How can a binder grip a surface where many side chains are small or greasy, and much of the hydrogen-bonding capacity lies in the backbone? That is the problem at this site on the bacterial large ribosomal subunit protein uL18, where the end of a helix, a strand and neighbouring loops meet.

The target sequence is: MAFNKNLRRSRIKRSVRKKISGTDARPRLSVFKSNTGIYAQLIDDLKGHTLAQASSKELGNKANINVSTSKEVGKKLAERAVAGGLTEVVFDRNGYLYHGNVKALAEGAREGGLKF

The starting binder, a nanobody, is: EVQLVESGGGLVQPGGSLTLSCAASGFTFSDYSMAWYRQAPGKKRELVAGISRSGTPNYMDSVKGRFTISRDNAKNSVYLQMNSLRAEDTAVYYCAARRYSNLNNLYWGQGTLVTVSS

The predicted pose of the binder on its target:
């Protein structure tokens, strides 16, 4: 175990430094869930800009947070991006597991024309 | 002060062609992505095509291969060349503008009617 410790740390450091970072041309699609909503943003990390966003709140004050509404959030975000000339993104599940509402949002974004 | 003025709509036979134009004023055109939307009677407004600041186009599947979006930054204008028109392309067509760094905010034109009928 000791022989691999320095190699493992170097790999971890390189992984952290190569951590997903959004740019103008290929922004980061970040997902966030709260008790009351699901949210998605396209982020240019180099300039510190949120280029586009969508949320379940846009579907109505009492919209349920489920697979269907999460998919619609993804579609809305993708429409805004594609209309703005952005099709390639880097998906950031923000520590959530890729299933349920997070998966549905990603699938909606792909159906709306985003590639990742 | 921001204005988007569409033109070029009209009546055309199936299989025909039209070129839509949108003249923009009141903002720095080269900082904006442009798009065409359409709204058929009784339907929701839908994206047709978008074009980035740099001129990279994107199309919805229903128009790919038939429609071409382009822009001319010197004339502050965006165009939609529509070929092989079908009855289902009948709609009011809207020009829309989004600043590249804030794609949630958009400006709309007033629309131009395209009718595809024999």
């Amino acid at each position: 175990m000791a022989f691999n410790k320095n190699l493992r740390r170097s790999r971890i450091k390189r992984s952290v430094r190569k951590k997903i970072s959004g740019t103008d041309a290929r922004p980061r699609l970040s997902v966030f869930k709260s008790n009351t909503g699901i949210y998605a943003q396209l982020i240019d990390d180099l300039k510190g800009h949120t280029l586009a966003q969508a949320s379940s709140k846009e579907l109505g004050n009492k919209a349920n947070i489920n697979v269907s509404t999460s998919k619609e959030v993804g579609k809305k975000l993708a429409e805004r991006a594609v209309a703005g000339g952005l099709t390639e993104v880097v998906f950031d599940r923000n520590g959530y597991l890729y299933h349920g509402n997070v998966k549905a949002l990603a699938e909606g974004a792909r159906e709306g024309g985003l590639k990742f | 002060e921001v204005q988007l003025v569409e033109s070029g709509g009209g009546l055309v036979q199936p299989g025909g062609s039209l070129t839509l134009s949108c003249a923009a004023s009141g903002f720095t055109f080269s900082d904006y992505s442009m798009a065409w939307y359409r709204q058929a009677p009784g339907k929701k407004r839908e994206l047709v095509a978008g074009i980035s600041r740099s001129g990279t186009p994107n199309y919805m599947d229903s128009v790919k291969g038939r429609f071409t979006i382009s822009r001319d930054n010197a004339k502050n204008s965006v165009y939609l060349q529509m070929n092989s028109l079908r009855a289902e392309d009948t709609a009011v067509y809207y020009c829309a503008a989004r600043r590249y760094s804030n794609l949630n905010n958009l400006y709309w034109g007033q629309g131009t009617l395209v009718t595809v009928s024999s």

Residues are numbered sequentially along each chain, not by an antibody scheme. All structures and binding outcomes here are computed predictions, not measurements. Each trial makes one or more swaps in the parent sequence, the best binder so far, and is judged against it.

## Trial 1: S33H

Ser33, in the binder's CDR1, rests against target Gly84. Does a larger polar side chain, S33H, help?

The predicted effect is neutral, and the parent sequence stays. His33 keeps the contact and hydrogen-bonds to the Gly84 backbone, but binder Ser52 loses its packing against target Gly85, and binder Arg53 its salt bridge to target Asp24. Gain and losses may cancel.

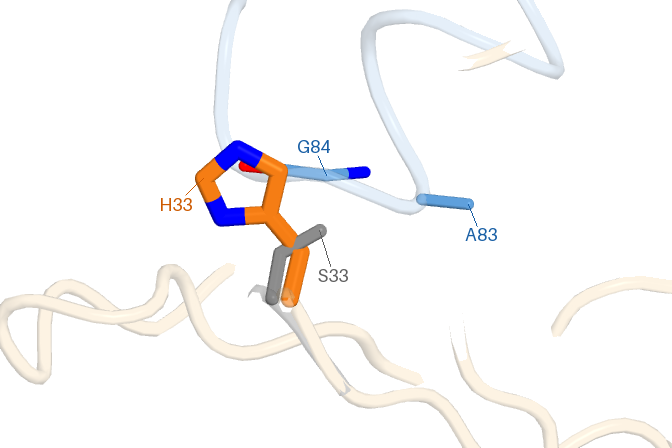
S33H is shown near target Ala83 and Gly84, with the old side chain gray, the new one orange and target residues blue. These views use one predicted model apiece and draw its polar contacts as dashes; the discussion ignores those that don't recur across predictions.

## Trial 2: L103F

Leu103 in CDR3 lies against target Leu51 and Ala52 and shares a backbone hydrogen bond with Leu51. How does an aromatic ring, L103F, fare?

It underperforms in silico, so leucine stays. The variant cannot be placed reliably; perhaps a rigid ring fits this strand less well than leucine does.

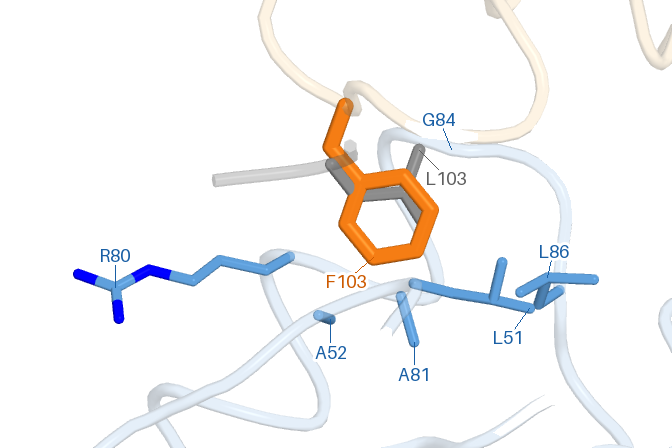
L103F is shown with target Leu51, Ala52, Arg80 and Ala81.

## Trial 3: N58M/Y100R

Asn58 in CDR2 contacts target Thr87, while Tyr100 in CDR3 only grazes target Asp24, Lys47 and Leu51. What does N58M/Y100R do?

The pair is expected to enhance affinity and joins the parent sequence. Met58 meets target Val82 and Ala83, and Arg100 hydrogen-bonds to the Asp24 backbone while leaning on target Leu86. These gains seem to outweigh lost contacts of binder Leu47 with Val82 and binder Ser52 with target Gly85, though neither swap can be credited alone.

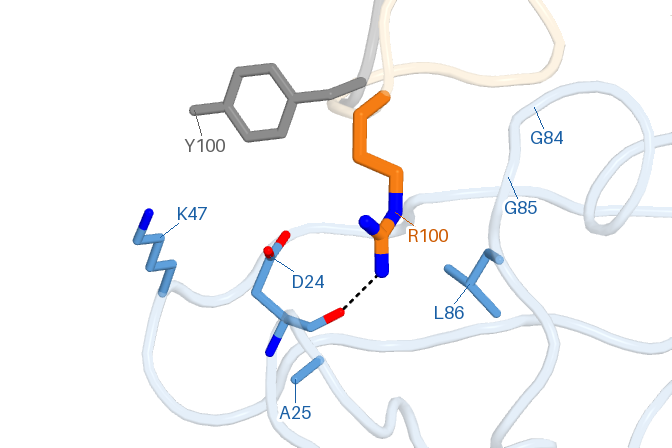
Y100R is shown with target Asp24, Lys47 and Leu86.

## Trial 4: I51M/N102M

Binder Ile51 in CDR2 brushes target Ala83, and Asn102 in CDR3 brushes target Leu51. Can flexible methionines, I51M/N102M, make more of these light contacts?

The modelled interface deteriorates sharply, and both are dropped. No dependable binding arrangement emerges, so the contacts cannot say which swap is responsible.

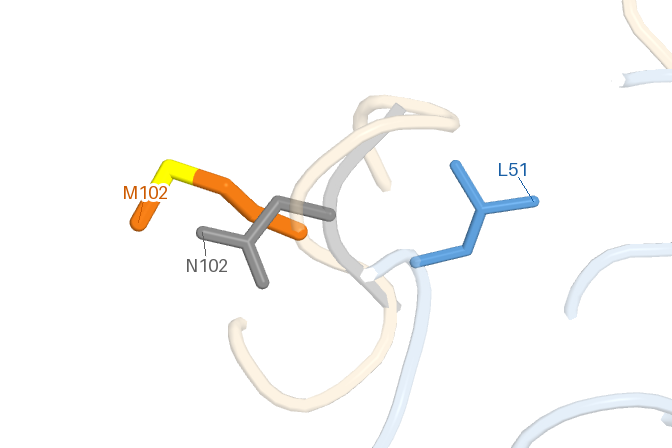
N102M is shown beside target Leu51.

## Trial 5: R100L/N104S

Binder Arg100 bonds to the backbone of target Asp24 and touches target Leu86. Asn104, also in CDR3, lies against target Gln53 and bonds to its backbone. What follows from R100L/N104S?

Binding is predicted to weaken greatly, so the parent sequence stands. The new contacts are uncertain, but leucine's side chain cannot hydrogen-bond and serine's may be too short, putting both anchors at risk.

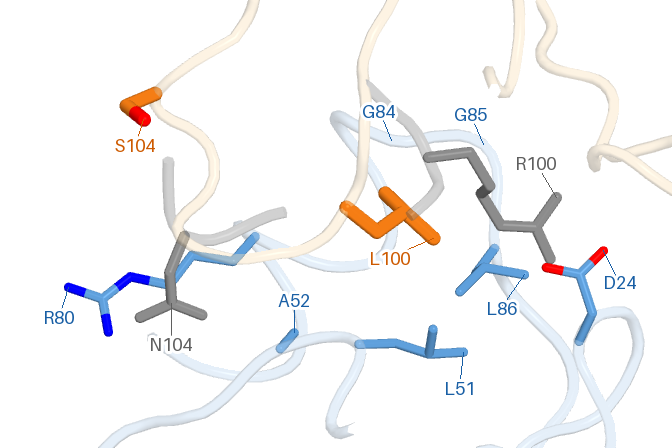
R100L/N104S is shown with target Asp24, Leu51, Arg80 and Leu86.

## Trial 6: R98I

Arg98 in CDR3 skims target Arg80, Ala83 and Gly84. Does a compact hydrocarbon, R98I, suit this spot?

The swap is predicted to be advantageous and is carried forward. Ile98 settles against Ala83 and Gly84, and binder Arg100 gains a salt bridge to target Asp24, although binder Leu47 and Met58 lose contact with target Glu79 and Ala83, respectively. Isoleucine probably covers the helix end better, and it removes a positive charge near Arg80.

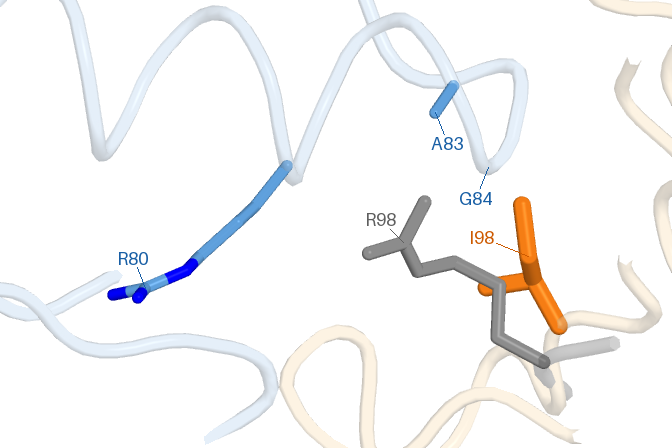
R98I is shown with target Arg80, Ala83 and Gly84.

## Trial 7: R100W/N104S

Binder Arg100 now holds target Asp24 by both charge and a backbone hydrogen bond, and still touches target Leu86; binder Asn104 bonds to target Gln53. Could a broad ring and a small hydroxyl, R100W/N104S, serve instead?

This variant underperforms badly in silico and is set aside. Its placement is unreliable. Losing arginine's charge and asparagine's reach could each matter, and the trial cannot separate them.

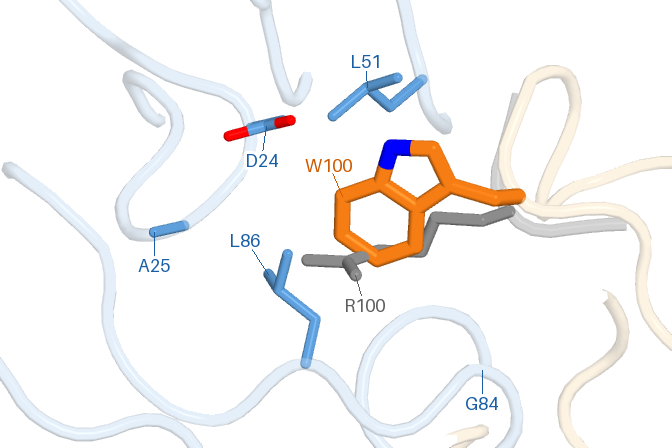
R100W is shown with target Asp24, Leu51 and Leu86.

## Trial 8: S52T

Ser52 in CDR2 sits just within reach of target Gly85. Does an extra methyl group, S52T, matter?

It is predicted to be tolerated, with no clear gain, so serine remains. Thr52 touches Gly85 just as faintly, suggesting a peripheral position.

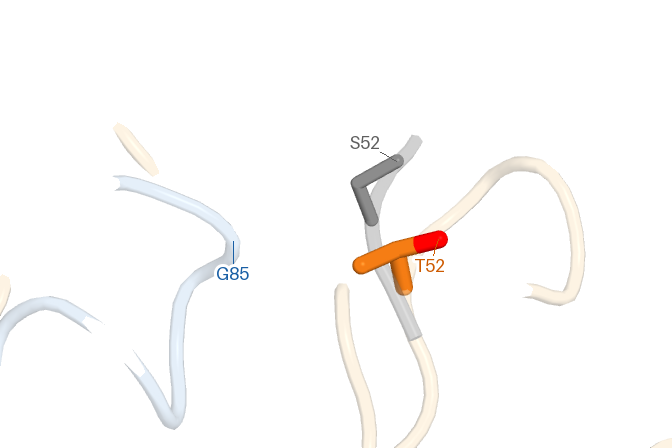
S52T is shown beside target Gly85.

## Trial 9: M58N/R100Y

Binder Met58 contacts target Val82, and binder Arg100 engages target Asp24 and Leu86. With Ile98 now in the binder, how do the starting residues, M58N/R100Y, compare?

The reversal is expected to reduce affinity and is not kept. Asn58 meets target Val82 and Thr87, and binder Ala35, Tyr37 and Leu47 gain contacts on the target helix, but Tyr100 merely grazes target Leu51. The added packing apparently fails to replace the lost bonds to Asp24.

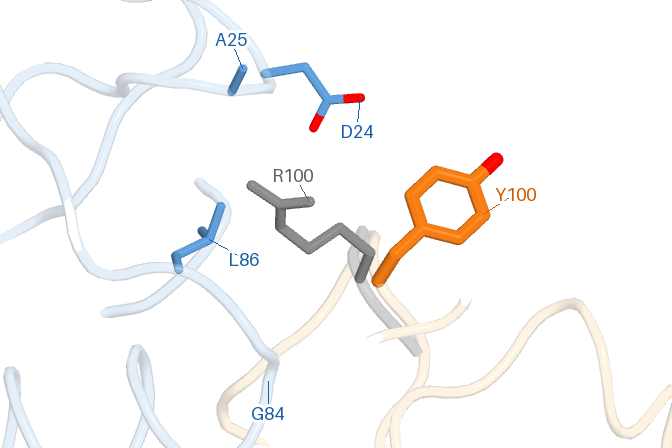
R100Y is shown with target Asp24, Ala25, Gly84 and Leu86.

## Trial 10: G50V

Gly50 in CDR2 makes only glancing contact with target Ala83. What happens when G50V supplies a side chain?

The swap is predicted to be severely damaging, and glycine stays. Val50 does press against Ala83, so the contacts alone do not explain this. A branched side chain may crowd the helix or strain the binder's backbone.

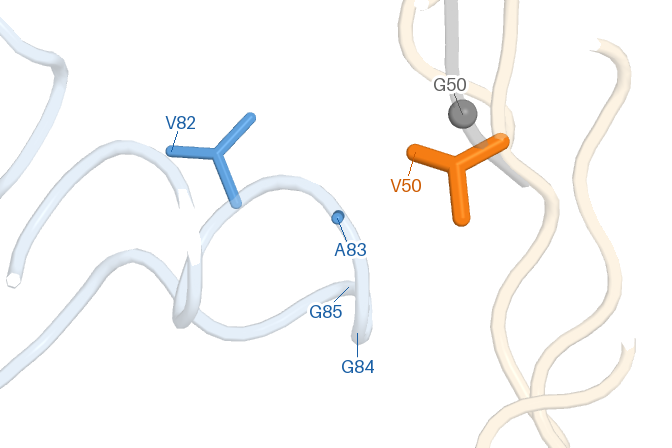
G50V is shown with target Val82, Ala83, Gly84 and Gly85.

## Trial 11: L106P

Leu106 in CDR3 has no consistent contact with the target. Does L106P make a difference?

It outperforms the parent sequence in silico and is adopted. Pro106 makes no lasting contact either, so the cause is unclear. Proline restricts the backbone and might steady CDR3 in a useful shape.

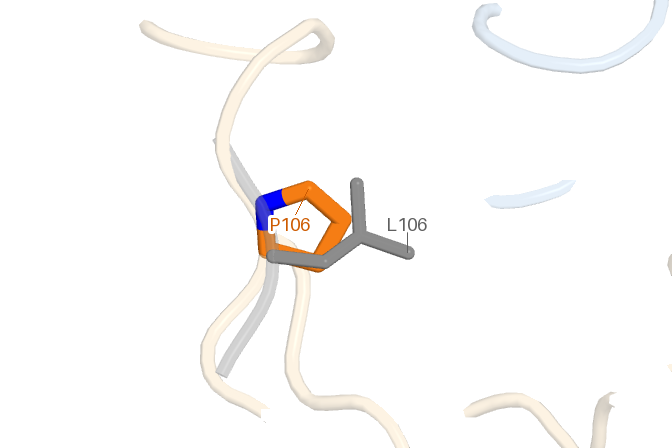
L106P is shown with no target residue close enough to draw.

## Trial 12: I98F/S101G

Binder Ile98 covers target Ala83 and Gly84, while Ser101 in CDR3 lightly touches target Thr50 and Leu51. How does enlarging one and trimming the other, I98F/S101G, turn out?

A large loss of affinity is expected, and neither swap is kept. Both new residues touch the same partners as before. Ring bulk or a looser loop could be responsible, but the contacts do not decide.

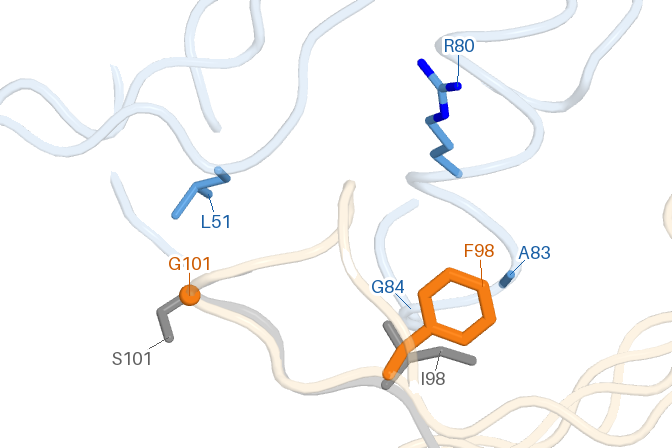
I98F/S101G is shown with target Leu51, Arg80, Ala83 and Gly84.

## Trial 13: I98F

What if I98F alone replaces the binder isoleucine lying on target Ala83 and Gly84?

The modelled interface again deteriorates greatly, so Ile98 stays. Phe98 keeps both contacts, and binder Arg53 even regains its salt bridge to target Asp24. Phenylalanine is thus enough to cause a large predicted loss, possibly because its ring fits poorly against the helix end.

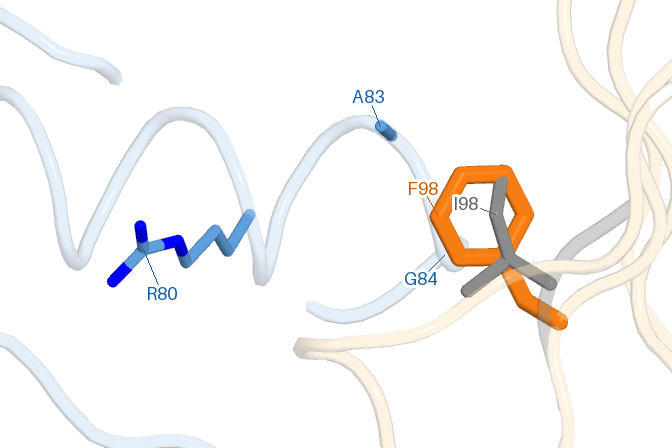
I98F is shown with target Arg80, Ala83 and Gly84.

## Trial 14: N102L

Binder Asn102 scarcely reaches target Leu51. Would a nonpolar neighbour, N102L, suit that leucine better?

The swap is predicted to weaken binding severely and is discarded. As with the variant carrying methionine here, no trustworthy placement emerges. Asparagine may support the shape of CDR3 in a way these greasy side chains cannot.

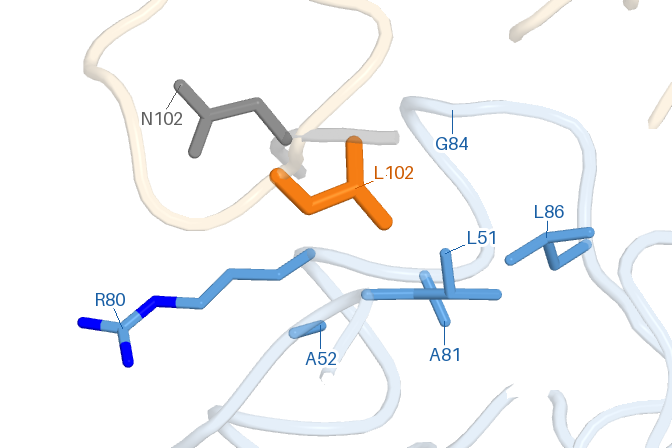
N102L is shown with target Leu51, Ala52, Arg80 and Leu86.

## Trial 15: R100N

In the parent sequence, Arg100 hydrogen-bonds to the backbone of target Asp24 and rests on target Leu86. Can a shorter, neutral donor, R100N, do that job?

It underperforms by a wide margin in silico, and arginine is retained. Asn100 only brushes target Asp24, Leu51 and Leu86. Arginine's length and charge probably both count, which also fits the losses in variants carrying leucine, tryptophan or tyrosine here.

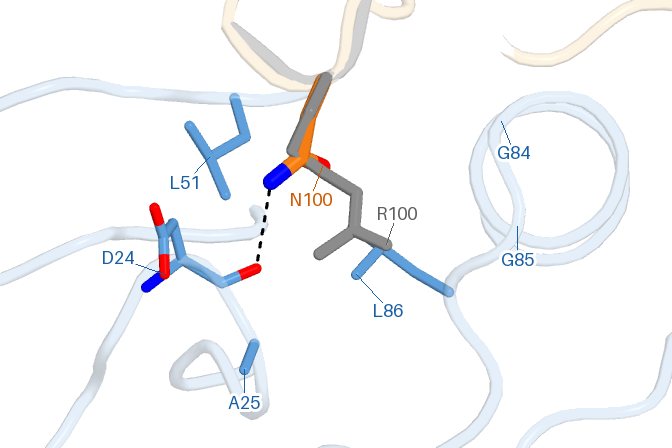
R100N is shown with target Asp24, Leu51 and Leu86.

## Trial 16: N104L

Binder Asn104 bonds to the backbone of target Gln53 and nestles against Gln53 and target Arg80. How does a similarly sized hydrocarbon, N104L, perform?

It is expected to reduce affinity markedly, so asparagine stays. Leu104 contacts target Ala52, Gln53 and Arg80, and binder Leu103 gains target Ala81, but the hydrogen bond disappears. Covering a polar backbone group without offering it a partner probably costs more than the packing returns.

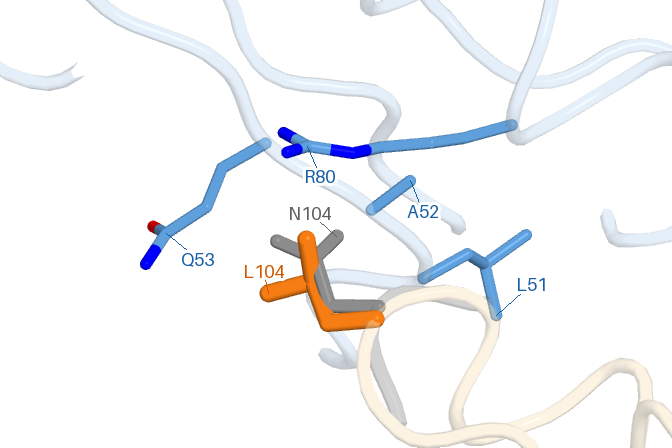
N104L is shown with target Leu51, Ala52, Gln53 and Arg80.

## What the target asks of a binder

The best design overall carries N58M/R98I/Y100R/L106P. It far outperforms the start in silico, and its interface is modelled with confidence.

Its sequence is: EVQLVESGGGLVQPGGSLTLSCAASGFTFSDYSMAWYRQAPGKKRELVAGISRSGTPMYMDSVKGRFTISRDNAKNSVYLQMNSLRAEDTAVYYCAAIRRSNLNNPYWGQGTLVTVSS

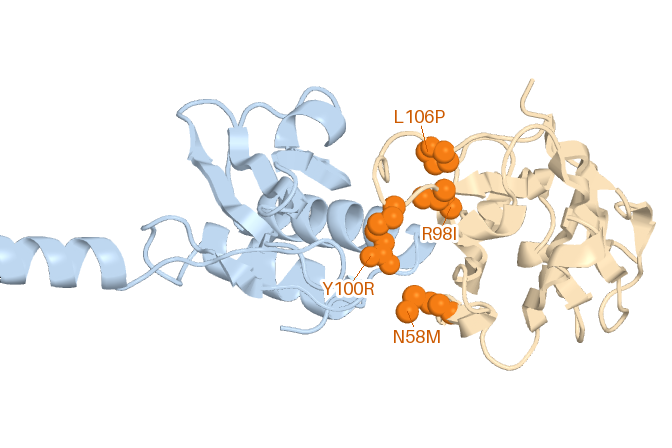
The final complex is shown with the target pale blue, the binder pale orange and the side chains that differ from the start as orange spheres.

The predictions favor a binder that pairs with the target's backbone. Binder Ser33 bonds to target Gly84, Arg100 to target Asp24, Leu103 to target Leu51 through its own main chain, and Asn104 to target Gln53. The preferred side chains are a long, positive one at 100, leucine at 103 and a polar amide at 104.

Over target Val82, Ala83 and Gly84, the models favor nonpolar, nonaromatic cover from binder Leu47, Met58 and Ile98, although only Ile98 is tested alone. They also prefer Gly50, Asn102 and Pro106 in the binder, perhaps for shape, since these make little or no contact.

They disfavor phenylalanine at binder positions 98 and 103, valine at 50, greasy replacements at 102 and 104, and giving up Arg100. On this surface, extra contact alone is a poor guide to predicted affinity.